Fitting a nanobody to ribosomal protein eL30

A protein surface that mixes exposed rings with charged side chains and open backbone poses a double problem: a binder must cover the nonpolar parts while replacing the water it strips from the polar ones. The target here, large ribosomal subunit protein eL30 from Thermoprotei, offered such a surface to a 120-residue nanobody. All structures and binding effects described below were computed, and only experiments could confirm them.

Target sequence: MSSKTVSLDDEIRLLIKTGKVIIGAKRAVRALKIGKAKGVVIADKIPPWIEGDVLYYAKLGGVKVIRYGKTSYELGTTCGKPFPISTIAILDPGESRLLEEGE

Starting nanobody: QVQLQESGGGLVQAGGSLRLSCAASGSISSFNFMGWYRQAPGKEREFVAGIYGGSYILYADSVKGRFTISRDNDTVYLQMNSLKPEDTAVYYCAAVLKIGGGDGDYKVYWGQGTQVTVSS

The two are predicted to dock like this:
């Protein structure tokens, strides 16, 4: 059955296509620290020190944290990259609705 | 210095099978990823199948149950069964080395592509 419901993977693909992002934990945390990030996506089962840094700086900046729910391997493939991605900082959501929930 | 060479593409009738191969050459360390992407005319390149590390395998939903990826050292294979016209694309081999300790410190190598055409 065809559906108009947009999955999280589809929202992330739209983010990559139409928005502006920073890929990579170190660079994403830096974007959070300096207030450039409007949101952040994190993969499941990432290193605790990466998750801790992301959550801490996202809280300080009032930035939405989106939990992907799948591994960094799956997040990498959704982003069209042949390497694992743990963290994506969102600078501009473009046409993606990832930042619209409750905000 | 690393070069990837795909082979095994061609024309096949719907329901048929093809086996793609990709061999890496050059002075190289063991790759952290080898896999396959494809690009149909007018479409973006999309993931097909990949092997991460030694044994973590992912397939695109559209090919699960029909395609099988395998790897022998620096050669990766894609067995494509029950082919459909919508599988028509240029298939690209990809290989990735981790080049540093940081997240995102990867070097990506791409093959030149091999054409797969599935006629109805």
């Amino acid at each position: 059955m065809s559906s108009k419901t947009v999955s999280l993977d589809d929202e992330i693909r739209l983010l990559i296509k139409t928005g502006k992002v920073i890929i990579g934990a170190k660079r994403a945390v830096r974007a959070l620290k300096i207030g450039k990030a409007k949101g952040v996506v994190i993969a499941d089962k990432i290193p605790p020190w990466i998750e801790g840094d992301v959550l801490y700086y996202a809280k300080l900046g009032g930035v939405k944290v989106i939990r992907y729910g799948k591994t960094s391997y799956e997040l990498g493939t959704t982003c069209g990259k042949p390497f694992p991605i743990s963290t994506i900082a969102i600078l501009d959501p473009g046409e993606s609705r990832l930042l619209e929930e409750g905000e | 210095q690393v070069q990837l060479q795909e082979s095994g593409g061609g024309l096949v009738q719907a329901g048929g099978s093809l086996r793609l191969s990709c061999a890496a050459s050059g002075s190289i360390s063991s790759f952290n990823f080898m896999g396959w992407y494809r690009q149909a005319p007018g479409k973006e390149r999309e993931f097909v199948a990949g092997i991460y590390g030694g044994s973590y395998i992912l397939y695109a939903d559209s090919v699960k149950g029909r395609f099988t990826i395998s790897r022998d050292n620096d050669t990766v294979y894609l067995q494509m069964n029950s082919l459909k016209p919508e599988d028509t694309a240029v298939y690209y081999c990809a290989a990735v080395l981790k080049i540093g300790g940081g997240d995102g410190d990867y070097k990506v190598y791409w093959g030149q592509g091999t054409q797969v055409t599935v006629s109805s």

Residues are numbered sequentially along each chain, without an antibody numbering scheme. At the start, the nanobody's F33, Y37, V96, V108 and W110 surrounded target P82, which lay in a loop with F83 and P84. Its F47, Y52, Y56 and L58 covered the target helix bearing Y73, E74 and T77, while D103 in CDR3 hydrogen bonded to target A25 and S86. Every swap was made in the nanobody, and each mutant was compared with the parent sequence, meaning the best design up to that point.

The Y106F swap in CDR3 was predicted to be harmful. The tyrosine had rested against target F83 and P84, whereas the mutant could not be placed on the target with confidence. Only a hydroxyl was removed, and it had no evident hydrogen bond to the target, so the contacts did not explain the loss.

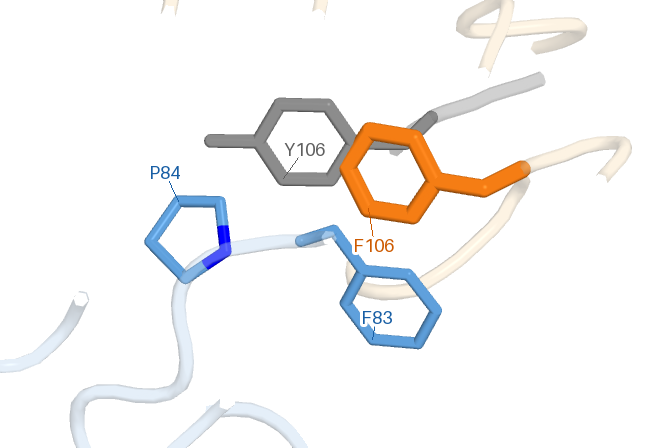
Y106F near target F83 and P84, with the old side chain in gray, the new one in orange and target residues in blue. Throughout, dashed lines are the polar contacts of just the one model drawn; the description keeps to bonds found in a majority of the models.

With L58F+D103S, predicted binding was essentially unchanged. The nanobody nevertheless sat differently: position 58 in CDR2 left target Y73 and E74 for P48, E51, G52 and L55. S103 only grazed target K26, lacking the aspartate's hydrogen bonds to A25 and S86. A tie in another pose said little about either swap at the original site, and the parent sequence was retained.

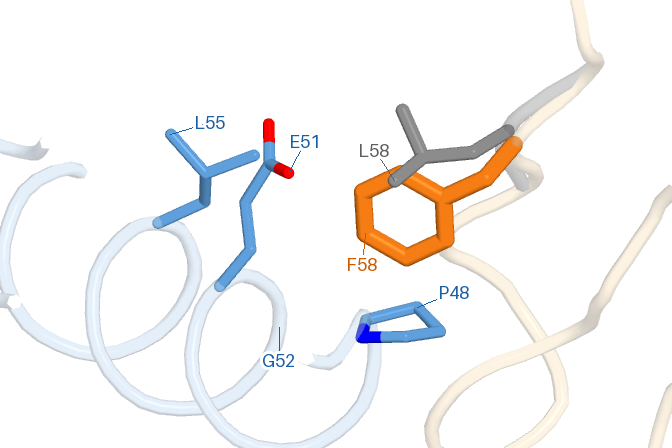
L58F near target P48, E51, G52 and L55, with the old binder laid onto the new pose.

Predicted affinity increased with V96A, which entered the parent sequence. This CDR3 valine had pressed against target P82, and alanine scarcely reached it. Meanwhile, nanobody Y52 exchanged its packing against target T77 for a hydrogen bond. Trimming a branched side chain may have let the crowded residues around the proline settle more comfortably.

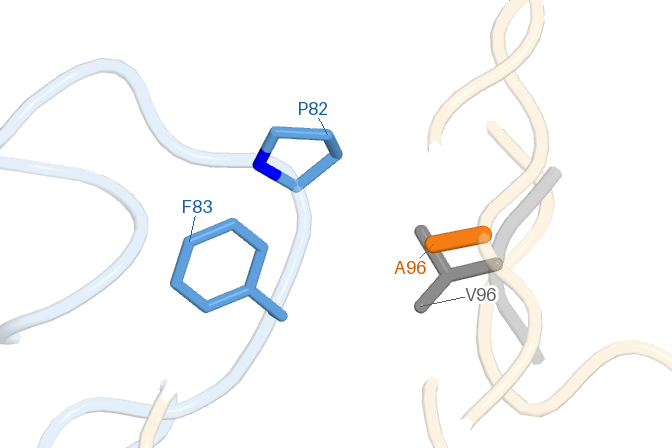
V96A beside target P82 and F83.

Y52W+D103T was predicted to be deleterious. In the parent, Y52 of CDR2 touched target Y73 and F83 and bonded to T77, while D103 bonded to S86 and to the backbone of A25 and S86. The mutant had no reliable pose. Either the larger ring or the shorter, uncharged threonine could have been responsible.

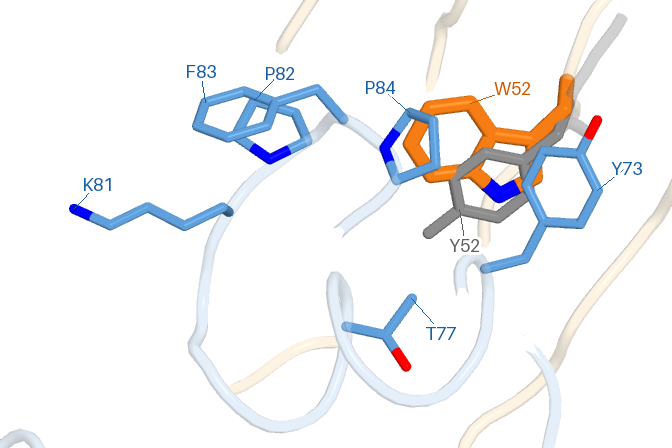
Y52W among target Y73, T77 and K81 to P84.

Predicted binding was improved by I99L+G102D, and both CDR3 swaps were carried forward. Position 99 made no lasting target contact with either side chain. D102, unlike the glycine, lay against target G24 and K26, hydrogen bonded to the backbone of A25, K26 and R27, and formed a salt bridge with R27. Backbone NH groups in the first turn of a helix lack partners within it and suit a carboxylate well. This made D102 the likelier source of the gain, although the pair did not isolate it.

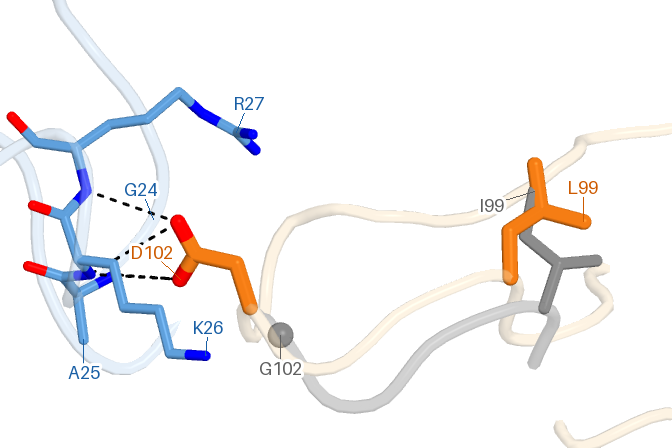
G102D and I99L, with target G24, A25, K26 and R27.

A96W+D103W caused a large decrease in predicted affinity, and no dependable pose emerged. A96 had lightly brushed target P82, and D103 had bonded to A25 and S86. Tryptophan probably crowded the first position and could not replace a carboxylate at the second, but their shares of the damage were unknown.

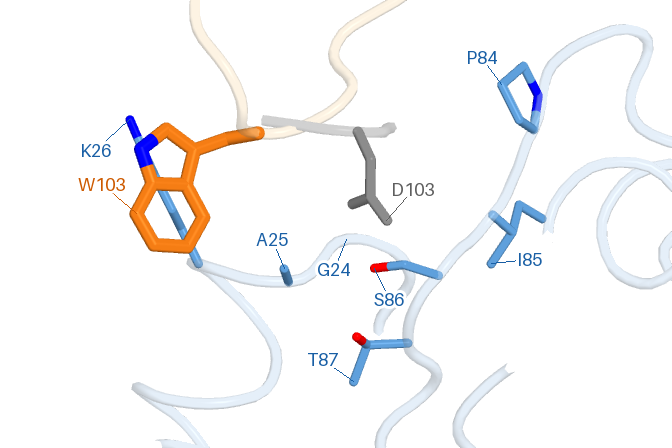
D103W near target G24 to K26 and P84 to T87, with the mutant laid onto the earlier design's pose.

The CDR3 pair D105L+Y106L was predicted to be very harmful. D105 had formed a salt bridge with target R27, and Y106 had covered F83 and P84. With two leucines, the nanobody's position became uncertain. Losing a complementary charge, a broad ring or both could account for this.

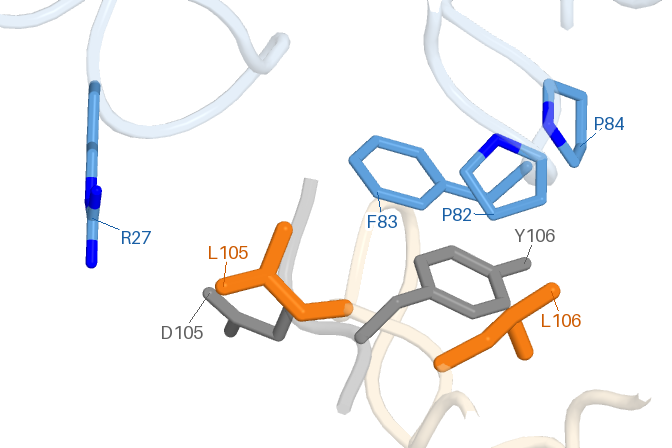
Y106L and D105L, with target R27, P82, F83 and P84.

In CDR2, Y56F+L58W was predicted to be neutral. F56 stayed against target Y73 but lost the tyrosine's hydrogen bond to E74. W58 also kept Y73, giving up contact with E74 and gaining a hydrogen bond to T77, while nanobody Y52 lost its own bond to T77 and its contact with F83. Gains and losses may have cancelled, and the parent sequence stayed in place.

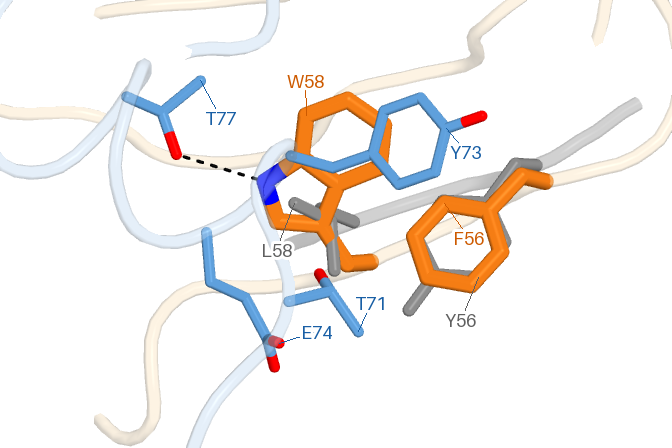
L58W and Y56F beside target T71, Y73, E74 and T77.

Predicted binding was sharply reduced by D102G+V108L. Glycine gave up all the aspartate's interactions with target G24 through R27, and nanobody Y52 lost its bond to T77. L108 in CDR3 still lay against target P82 and F83, as valine had. The missing carboxylate was therefore the more plausible cause, though a cost from leucine could not be excluded.

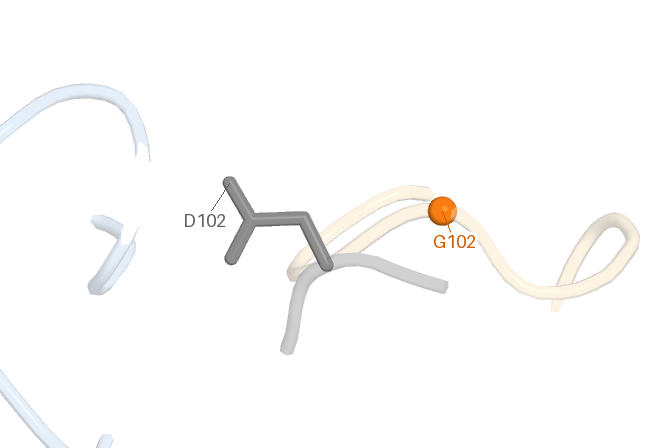
D102G, with the old binder laid onto the new pose and no target residue close enough to draw.

Y106R was predicted to be strongly deleterious. Arginine maintained contact with target F83 but not P84. Its flexible, charged chain was probably a poor cover for these nonpolar rings. Since phenylalanine had also fared worse, the position seemed to need more of tyrosine than its ring alone.

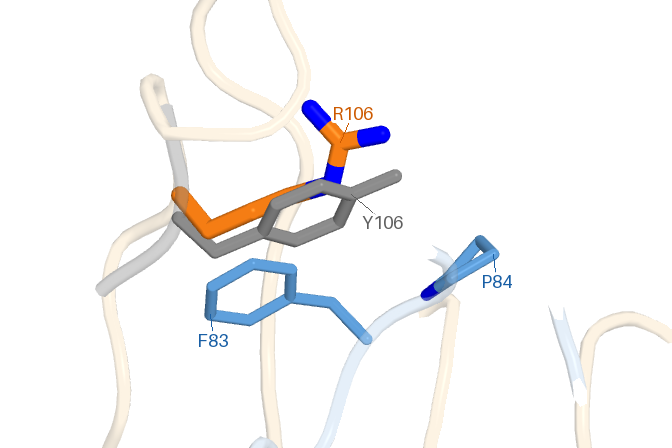
Y106R beside target F83 and P84.

F33M+G53R was predicted to be helpful and became part of the parent sequence. Methionine in CDR1 packed against target P82, as phenylalanine had. R53 in CDR2 just reached target Y73, where glycine had made no steady contact, and nanobody Y52 lost contact with F83. A more pliable neighbor may have suited the proline, but these small changes did not establish which swap mattered.

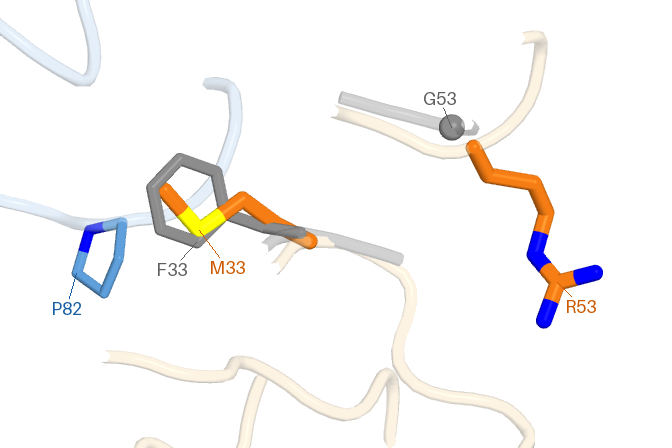
F33M and G53R, with target P82.

With M33S+G54P, predicted affinity increased, and both swaps were kept. Serine replaced methionine's packing on target P82 with a hydrogen bond to that residue's backbone. Nanobody A96 gained contact with target F83, while Y106 lost P84. Position 54 had no steady target contact before or after, although proline might have stiffened CDR2. The new bond and the loop restraint were both possible contributors.

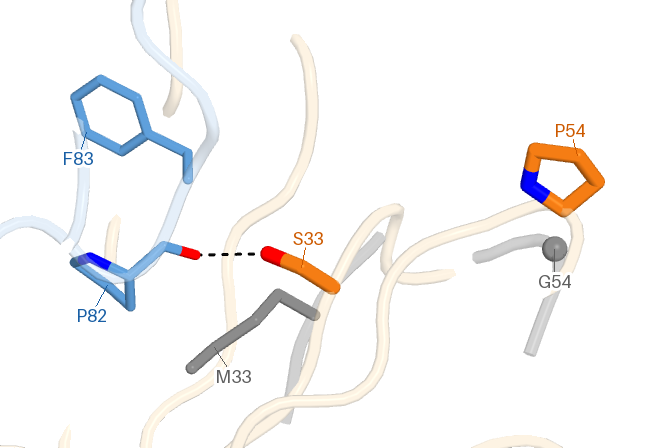
M33S and G54P, with target P82 and F83.

Y52Q greatly reduced predicted binding. Glutamine touched the same target residues as tyrosine, Y73 and P84, and nanobody Y106 even regained P84, so the pattern of contacts did not explain the result. A rigid aromatic face perhaps filled the space between the two target rings better than a flexible amide.

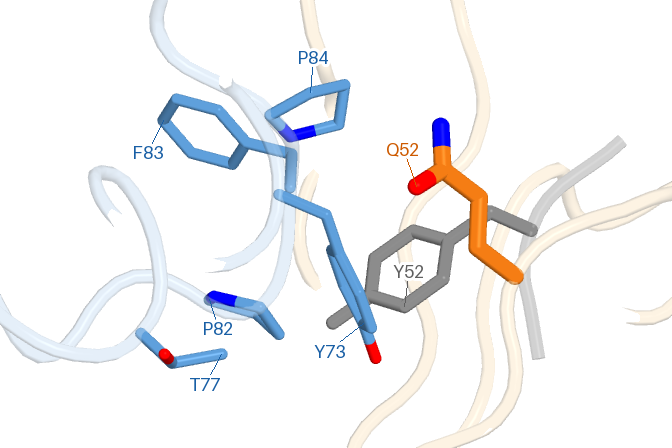
Y52Q among target Y73, T77, P82, F83 and P84.

On its own, L58W was predicted to be highly deleterious. Tryptophan again kept target Y73, lost E74 and hydrogen bonded to T77, a bond that apparently did not compensate for replacing the compact leucine. The earlier neutral result had included Y56F and a different parent sequence, so tolerance of this bulk may have depended on its surroundings.

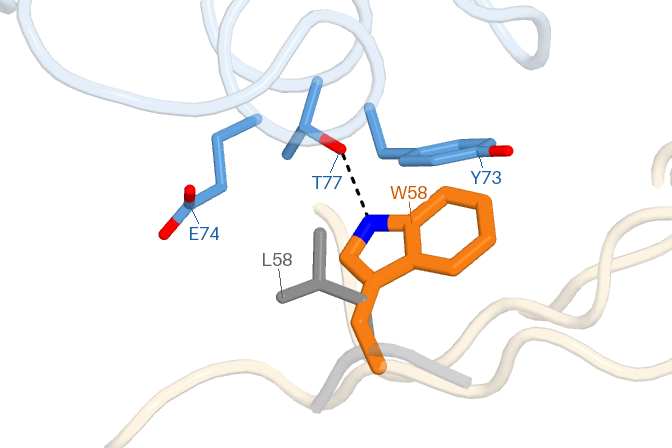
L58W beside target Y73, E74 and T77.

G100E in CDR3 was predicted to be beneficial and was adopted. Neither residue made a steady target contact, but nearby D102 now packed against target R27 as well as bonding to it. The effect was presumably indirect: glutamate may have restricted the loop's shape or added negative charge near target K26 and R27.

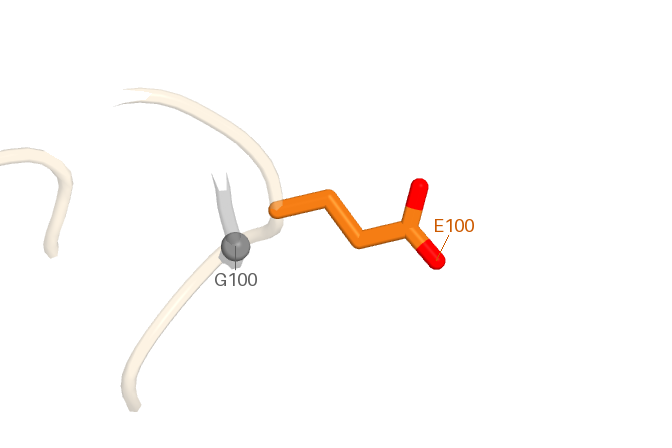
G100E, with no target residue close enough to draw.

Predicted affinity decreased with D102T. Threonine held none of the aspartate's contacts with target G24 through R27, and neighboring D103 lost hydrogen bonds to A25 and S86. New packing of nanobody L58 on target T77 and D103 on K26 did not make up the difference. This single swap supported the inference that a carboxylate at 102 anchored the loop to the start of the helix.

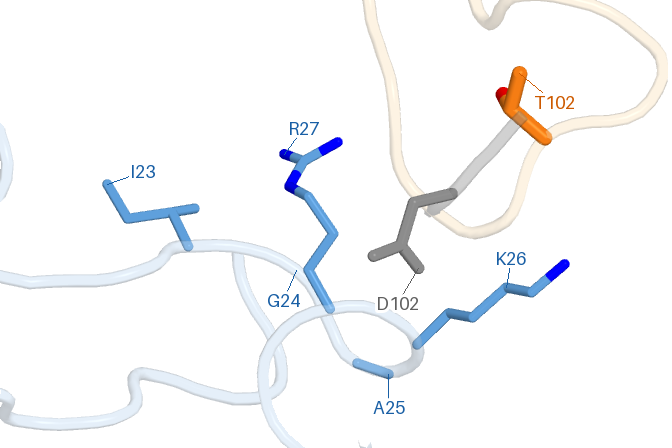
D102T near target I23, G24, A25, K26 and R27.

For S33G+E100S, predicted binding was much reduced. Glycine lost the serine's backbone hydrogen bond and hardly touched target P82, while position 100 remained without a steady contact. Nanobody Y52 also lost target P84, and D102 lost both its packing and its backbone bond at R27. Two parts of the interface seemed to loosen together, so neither swap could be blamed alone.

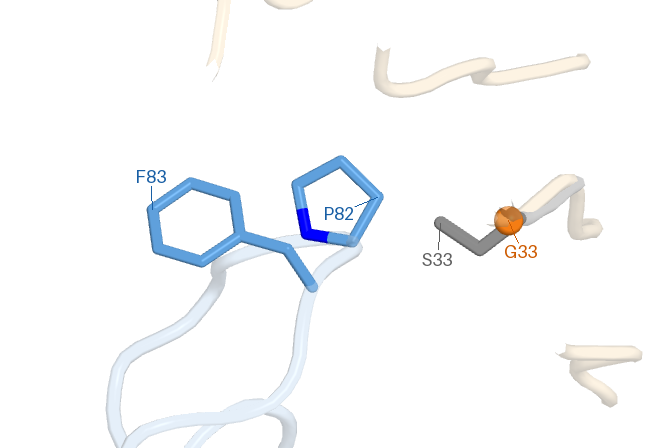
S33G beside target P82 and F83.

The best design overall was thus the G100E mutant, which carried F33S+G53R+G54P+V96A+I99L+G100E+G102D relative to the start. Its predicted binding was greatly improved, and its interface was modelled with confidence.

Final nanobody: QVQLQESGGGLVQAGGSLRLSCAASGSISSFNSMGWYRQAPGKEREFVAGIYRPSYILYADSVKGRFTISRDNDTVYLQMNSLKPEDTAVYYCAAALKLEGDDGDYKVYWGQGTQVTVSS

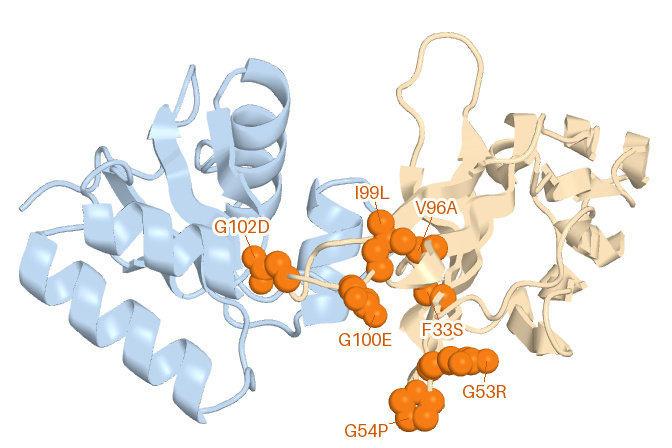
The whole final complex, with the target in pale blue, the binder in pale orange and side chains that differ from the start as orange spheres.

At target A25 through R27, the predictions favored an acidic CDR3: D102 to meet the backbone and the arginine, D103 to link A25 with S86, and D105 for a second salt bridge to R27. Glutamate at nanobody position 100 helped without a steady contact. Around target P82 and F83, they favored alanine at 96 and, less certainly, serine at 33, amid the unchanged packing of Y37, V108 and W110. Tyrosine was preferred at nanobody 52, between target Y73 and P84, and at 106, against F83, with leucine at 58 beside Y73 and E74. The predictions argued against removing the carboxylate at 102, replacing either of those tyrosines, or introducing tryptophan, which gave no gain in any mutant that contained it.